Designing a minibinder for an Acidimicrobiales nucleotidyltransferase family protein

Target sequence: MTDEAPALDAEAIIAVLNAHGVDYVVIGAFAAHASGAPIPPTLDIDFTPSSSPENLRRIADALRELGARLRVASIPEGVPFDPAPQLIVQMAMLNLTCRYGDFDLAFHPSGTGGFEDLTVHATAVLIGDTRARVASLADVIRSKRAAARPKDLRVLPTLEQYARSRGIELGDTTE

Starting binder sequence: PTYLDAKTPEEAFELFVEAVEESKEELDPDDFDEYLNEAENAVYFLKQKRPDLDLDRFLRVIRRYR

Modelled complex:
């Protein structure tokens, strides 16, 4: 039943993105974990890349090297596609799989202004032997608060408690 | 039944709507959200293969649930 979930090798995915000069910020649960938050392991990694035309071309080249497939409903192994910049720019999110595991490109995470917003507080973090730009925990929390999906709401108390214990300033909700 | 096997664009659309509605009834909210993301990917995959077809109505169905 669950044999379609390959083990995540985030370092390998990041290494390919870096080799092609892709501008991105790691977001979501992976980013929170990289900040030390005590949350469950994740089986995927999410990125917010720049949507500049040059970066979209670099993304396309990286996706071709990865042999990335689109995850589509009812086809969990994914379908091959041409990751042309004009296709990518139309999609709010690409749900992808490759031999290194599942990963998503989300250009407009809830509650954020995308790459330009997230890069302001992003920091360089070592993932294995590879450096990655990782969203601040505060920005991960901001985005999860805005998304408010059931899975986000379940993890938010843990993330917020951890952030406060570390002295991380959180933007207040509208209250 | 899968909308990917449909013989006409109208049949494909009707099956797509039915599949989305059935999935909403059968899946918990987090799984349904992932289903919708992957259904949207399927529409863009089809648009790349068939740029002559107007598939925007499929996207409108997906977005109704967002």
């Amino acid at each position: 039943m669950t044999d379609e979930a390959p083990a995540l090798d985030a370092e390998a995915i990041i290494a390919v993105l870096n080799a092609h000069g892709v501008d991105y910020v790691v977001i979501g649960a992976f980013a929170a974990h990289a900040s030390g938050a005590p949350i469950p392991p994740t089986l995927d990694i999410d990125f917010t890349p720049s949507s500049s035309p040059e970066n979209l071309r670099r993304i396309a080249d990286a996706l071709r090297e990865l042999g990335a497939r689109l995850r589509v409903a009812s086809i969990p192994e994914g379908v091959p596609f041409d990751p042309a910049p004009q296709l990518i720019v139309q999609m709010a999110m690409l749900n992808l799989t490759c031999r290194y595991g599942d990963f998503d490109l989300a250009f407009h995470p809830s509650g954020t202004g995308g790459f330009e917003d997230l890069t302001v507080h992003a920091t360089a973090v070592l993932i294995g032997d590879t450096r990655a730009r990782v969203a601040s925990l505060a920005d991960v929390i901001r985005s999860k608060r805005a998304a408010a999906r059931p899975k986000d709401l379940r993890v938010l108390p843990t993330l917020e408690q951890y952030a406060r214990s570390r002295g991380i300033e959180l933007g207040d909700t509208t209250e | 039944p899968t909308y990917l096997d449909a013989k006409t664009p109208e049949e494909a659309f009707e099956l797509f709507v039915e599949a989305v509605e059935e999935s909403k009834e059968e899946l918990d909210p987090d799984d349904f959200d992932e289903y919708l993301n992957e259904a949207e990917n399927a529409v863009y995959f089809l648009k790349q293969k068939r740029p002559d077809l107007d598939l925007d109505r499929f996207l409108r169905v997906i977005r109704r649930y967002r």

All structures and effects described here are computed predictions, and none has been measured.

1. What happens when the starting design, the first baseline, takes P1K at its N-terminus and Y44K in helix 2? Result: predicted binding is much weaker. Binder Pro1 has no steady contact, whereas Tyr44 packs against target Leu87, Gln90 and Met91 and hydrogen-bonds to the Gln90 backbone. The variant cannot be placed reliably. Lysine may be a poor substitute for a ring on this largely hydrophobic patch.

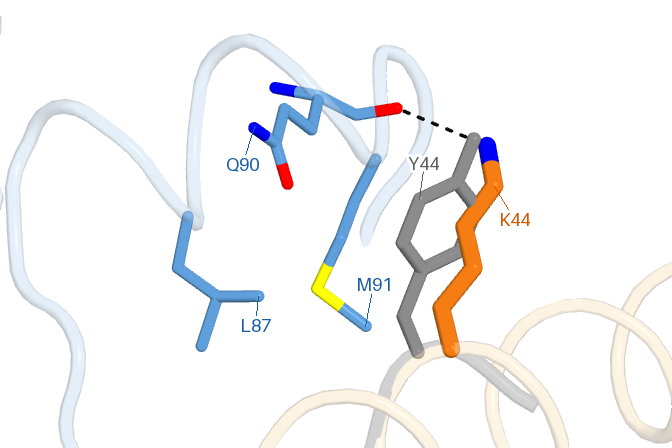
Y44K beside target Leu87, Gln90 and Met91, with the old side chain gray, the new one orange and target residues blue. Each close-up shows one of several predicted models, with close polar atoms joined by dashes; the text follows the consensus of the predictions, so the two can differ.

2. How does Y44K fare with A19E in helix 1 and E34K in helix 2? Result: again, predicted binding is far weaker. Binder Ala19 makes no lasting contact and Glu34 only grazes target Arg71. With no dependable model of the complex, the lost Tyr44 ring is the likeliest suspect.

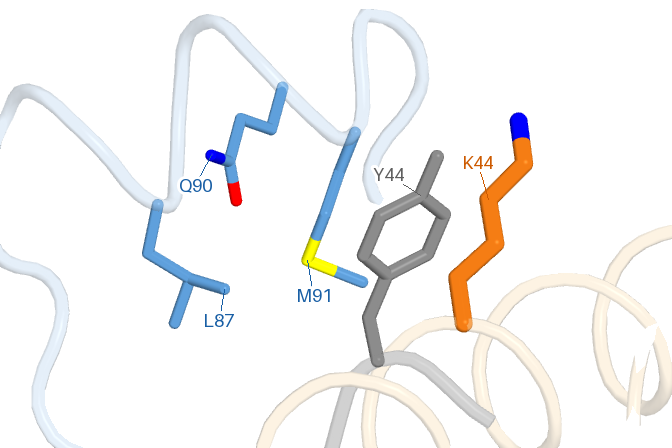
Y44K with target Leu87, Gln90 and Met91.

3. What about E34K and Y44K alone? Result: modelled binding remains much weaker than the baseline's. The binder's position is still uncertain, so the drop does not require A19E. Y44K is common to all these variants, though never tested by itself.

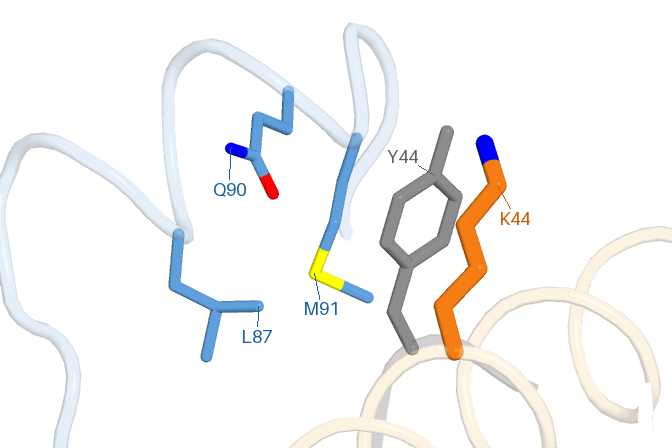
Target Leu87, Gln90 and Met91 around Y44K.

4. What comes of E18K and E25K in helix 1, with F45Y in helix 2? Result: predicted binding is stronger, and this becomes the baseline. Neither helix 1 position contacts the target steadily, before or after. Binder Tyr45 rests on target Val79 as the phenylalanine did, and binder Asn37 gains packing against target Met93. That contact or the more positive overall charge may help, but no single change can be credited.

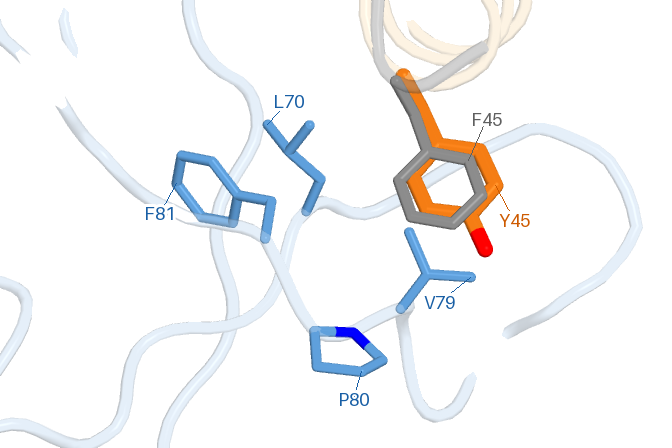
F45Y with target Leu70, Val79, Pro80 and Phe81.

5. How do S23L in helix 1 and E38Q in helix 2 affect the design? Result: much weaker binding is predicted. Binder position 23 stays out of contact. Glu38 packs along target Arg71, Val72 and Ala73, with a salt bridge to Arg71 and a backbone-to-backbone hydrogen bond to Ala73. Gln38 still hydrogen-bonds to the Ala73 backbone but loses the packing there and the salt bridge. Binder Asp33, Asn37 and Lys47 also lose contacts with target Arg149, Met93 and Gln90, respectively, suggesting a wider loosening.

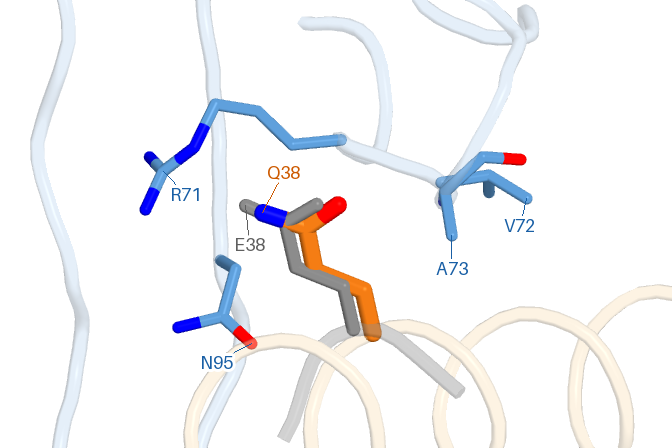
E38Q with target Arg71, Val72, Ala73 and Asn95.

6. What follows from P29H, Y44F and Q48L, all in helix 2? Result: predicted binding becomes far weaker. Lacking the hydroxyl, binder Phe44 loses the hydrogen bond to target Gln90 and packs only on Met91. Leu48 keeps target Leu87 but cannot replace the glutamine's hydrogen bond to the target Asp82 backbone. His29 gives up a faint contact with target Pro150, and binder Asp30 loses its packing on Pro150 and Lys151. New contacts from binder Tyr35 and Tyr45 apparently do not compensate.

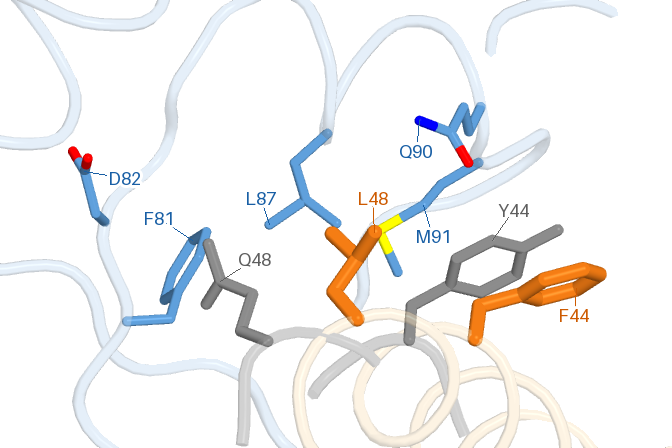
Y44F and Q48L with target Phe81, Asp82, Leu87, Gln90 and Met91.

7. What if E38Q is paired with its neighbor A39L? Result: the pair is predicted to bind much more weakly. Binder Gln38 again loses the salt bridge to target Arg71 and packing on Ala73, while Leu39 loses the alanine's light touch on Ala73. Target Asn95 now meets binder Gln38 and Asn37 in place of Asn41, and binder Lys47 lets go of target Gln90. The rearranged contacts seem a poorer fit, despite extra packing by binder Tyr45.

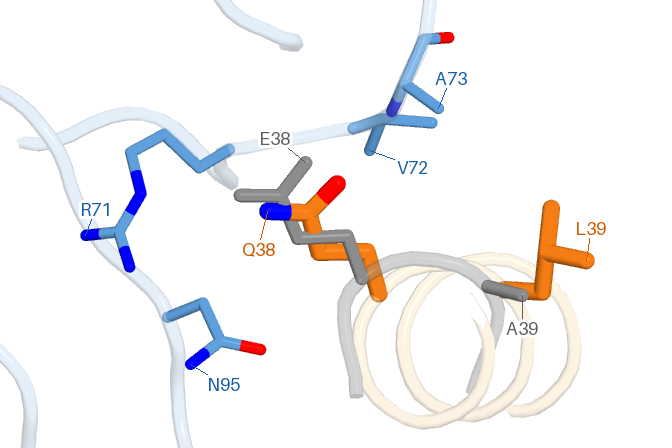
Target Arg71, Val72, Ala73 and Asn95 near E38Q and A39L.

8. How does the design respond to Y44K and Y45E, plus D52G in the following loop? Result: modelled binding is far weaker. No trustworthy placement emerges. Binder Asp52 has no steady contact to lose, but the two tyrosines cover target Leu87, Met91 and Val79. Putting charges against these nonpolar side chains is probably costly.

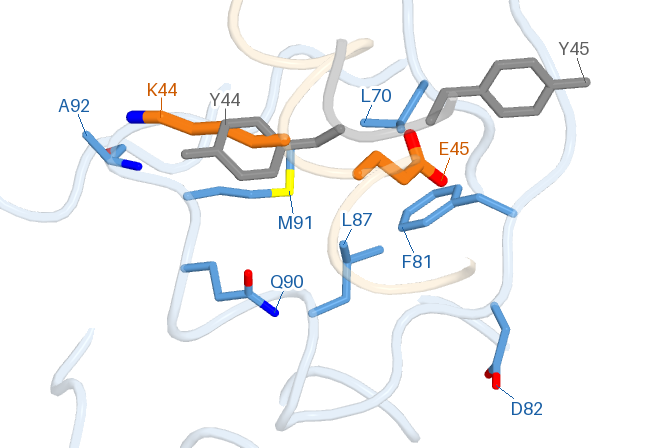
Y44K and Y45E laid onto the baseline's pose, with target residues including Leu70, Phe81, Leu87 and Met91.

9. What does combining E38Q with Y44K do? Result: predicted binding is much weaker, and the complex has no reliable arrangement. The changes alter the binder residues facing both target Arg71 to Ala73 and target Leu87 to Met91. Either could be responsible.

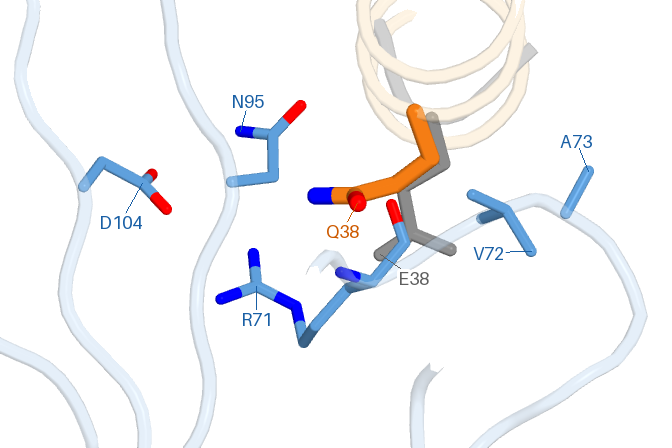
E38Q laid onto the baseline's pose, with target Arg71, Val72, Ala73, Asn95 and Asp104.

10. What is the effect of D33R, N37S and E38N along helix 2? Result: computed binding is far weaker. In the baseline, binder Asp33 pairs with target Arg149, Asn37 packs on target Met93, and Glu38 lies along target Arg71 to Ala73. The variant's placement is uncertain. Arginine could repel Arg149, and the two shorter side chains may fall short of their partners.

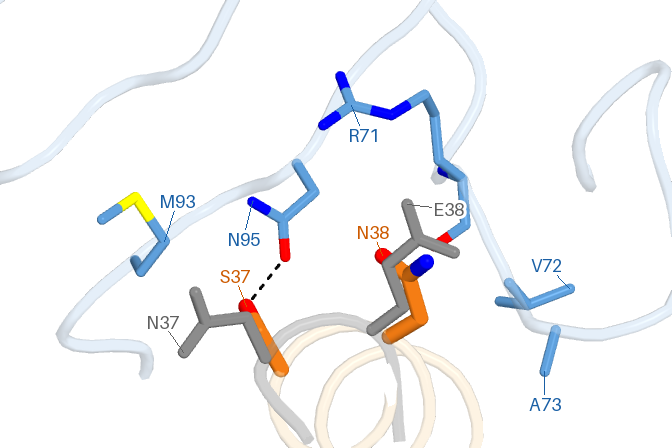
E38N and N37S with target Arg71, Val72, Ala73, Met93 and Asn95.

11. How do E38K and K47W, both in helix 2, fare together? Result: stronger binding is predicted, giving a new baseline. Binder Trp47 trades the lysine's hydrogen bond to target Gln90 for packing on Leu87 and Gln90, while binder Gln48 leaves Leu87. Lys38 puts a like charge beside target Arg71, yet keeps the packing on Arg71 to Ala73 and the backbone bond to Ala73, and reaches Asn95. The salt bridge is therefore dispensable in this combination. The broad tryptophan ring may supply the gain, but neither change is isolated.

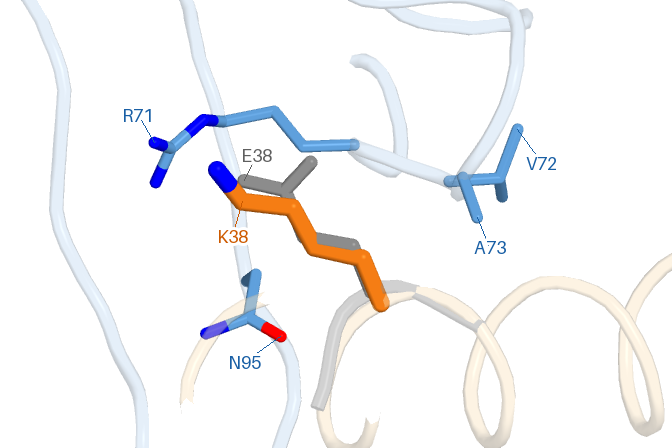
E38K with target Arg71, Val72, Ala73 and Asn95.

12. What happens with D30W, K38V and Q48K, spread along helix 2? Result: predicted binding is much weaker, with no dependable placement. Binder Asp30 forms a salt bridge with target Arg154 and hydrogen-bonds to the Lys151 backbone, and tryptophan is unlikely to reproduce this. Valine lacks the reach of binder Lys38, and Q48K replaces the amide that bonds to the target Asp82 backbone. Any of these could contribute.

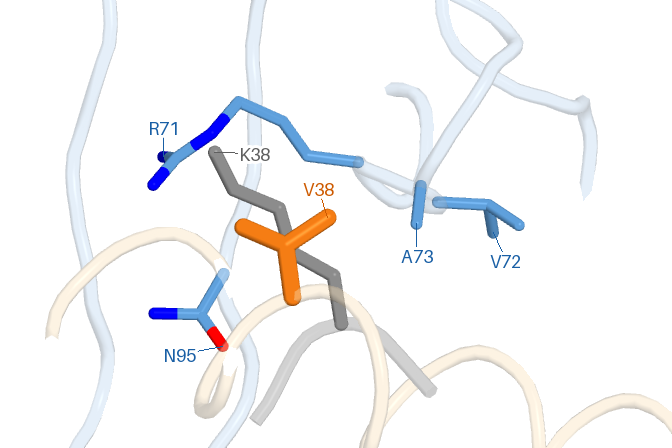
K38V with target Arg71, Val72, Ala73 and Asn95.

13. What about N41Y in helix 2 with L55H in helix 3? Result: the model gives far weaker binding and cannot settle on a complex. Binder Leu55 only brushes target Gln90. Asn41, however, packs on target Leu70 and Asn95 and hydrogen-bonds to the Met93 backbone and to both the backbone and side chain of Asn95. A bulky tyrosine probably cannot fit this network.

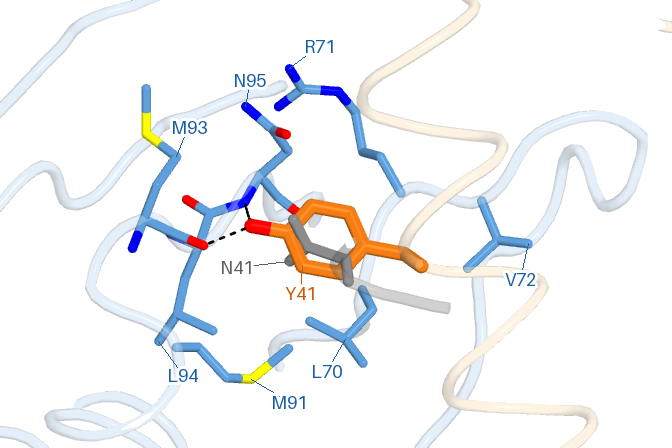
N41Y with target residues including Leu70, Met93, Leu94 and Asn95.

14. How does D33Y with the reversion Y45F compare? Result: predicted binding is essentially unchanged, and the baseline stays. Binder Tyr33 replaces the salt bridge to target Arg149 with a hydrogen bond and packing, while Phe45 still meets target Val79. Both positions seem to have some latitude, unless the effects cancel.

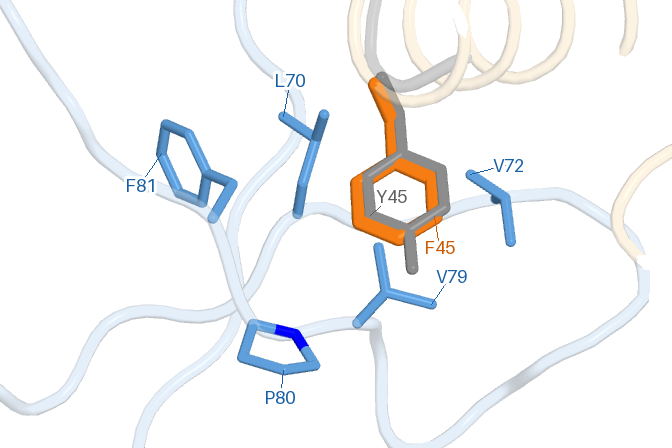
Y45F with target Leu70, Val72, Val79, Pro80 and Phe81.

15. What if Y45F comes with A42V and Y44H instead? Result: modelled binding turns much weaker. The binder shifts. Its Val42 still meets target Val72, and Phe45 enters a hydrophobic cluster including target Leu70, Phe81 and Leu94. But His44 retains only target Met91, and binder Lys38 and Asn41 lose hydrogen bonds to the backbones of target Ala73 and Asn95. Greater burial of one ring apparently cannot offset these losses.

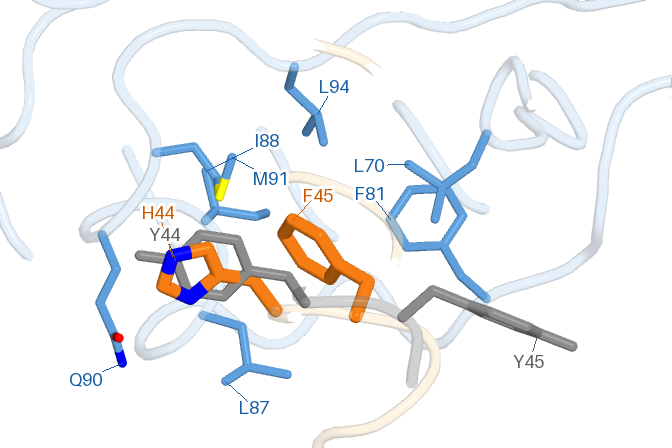
Y45F and Y44H with target Leu70, Phe81, Leu87, Ile88, Gln90, Met91 and Leu94.

16. What comes of L4Y in the N-terminal loop, with D33K and K38S? Result: predicted binding is weaker. Binder Tyr4 keeps the leucine's contact with target Ile75, adding Val72 and a hydrogen bond to the Ala73 backbone. Lys33, however, loses target Arg149, and the short Ser38 keeps target Val72 and Ala73 but misses Arg71 and Asn95. The losses seem to outweigh the gains.

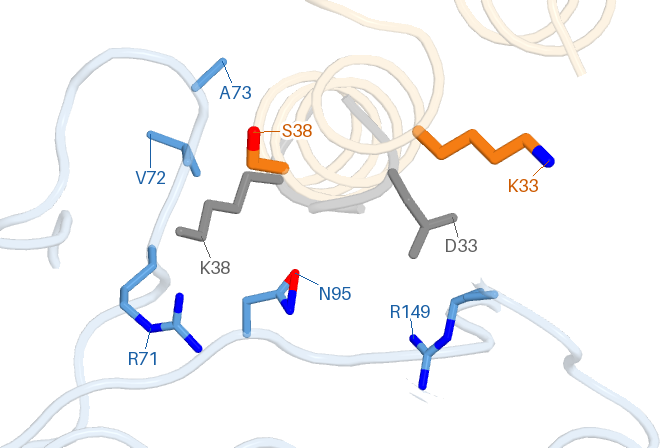
K38S and D33K with target Arg71, Val72, Ala73, Asn95 and Arg149.

17. What do D30N and E34M do near the start of helix 2? Result: far weaker binding is predicted. Binder Asn30 keeps only packing on target Lys151, losing Pro150, the backbone hydrogen bond and the Arg154 salt bridge. Met34 loses the salt bridge that Glu34 makes to target Lys151 in this baseline. Removing two acids from opposite a basic patch is the likely cause.

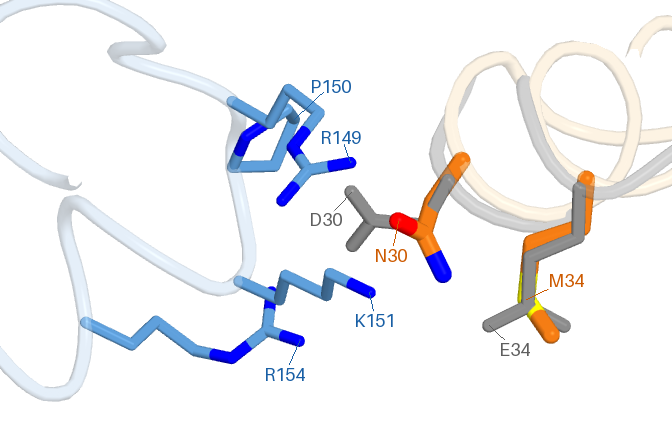
D30N and E34M with target Arg149, Pro150, Lys151 and Arg154.

The best design comes from trial 11 and carries E18K, E25K, E38K, F45Y and K47W. Its interface is modelled with confidence, and its predicted binding is much stronger than the starting design's.

Final binder sequence: PTYLDAKTPEEAFELFVKAVEESKKELDPDDFDEYLNKAENAVYYLWQKRPDLDLDRFLRVIRRYR

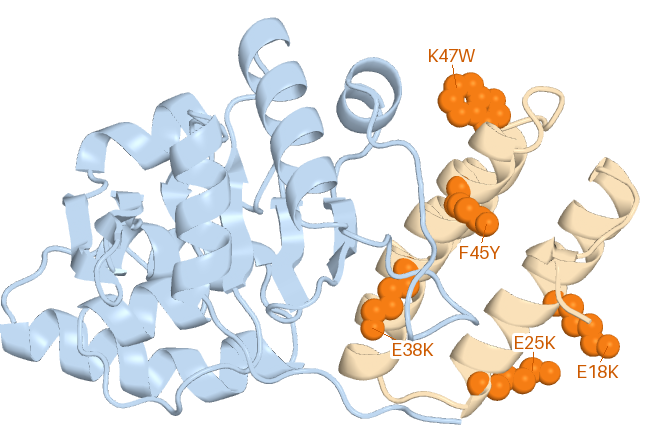
The final complex, with the target pale blue, the binder pale orange and the changed side chains as orange spheres.

The predictions favor a binder whose helix 2 carries the interface, though each preference is inferred from combined changes. At one end, acidic Asp30 and Glu34 suit target Lys151 and Arg154, and aspartate or tyrosine at 33 engages target Arg149. In the middle, a long side chain at 38 that preserves packing and backbone pairing with target Ala73 appears more important than a particular charge, while compact Asn41 bonds to target Met93 and Asn95. At the other end, the favored residues are Tyr44 and Trp47 against target Leu87 and Gln90, tyrosine or phenylalanine at 45 against target Val79, and Gln48 beside the target Asp82 backbone.

The predictions argue against replacing binder Tyr44, even with another ring, and against bulk at 41, glutamine or short residues at 38, positive charge at 33, and removing the acids at 30 and 34.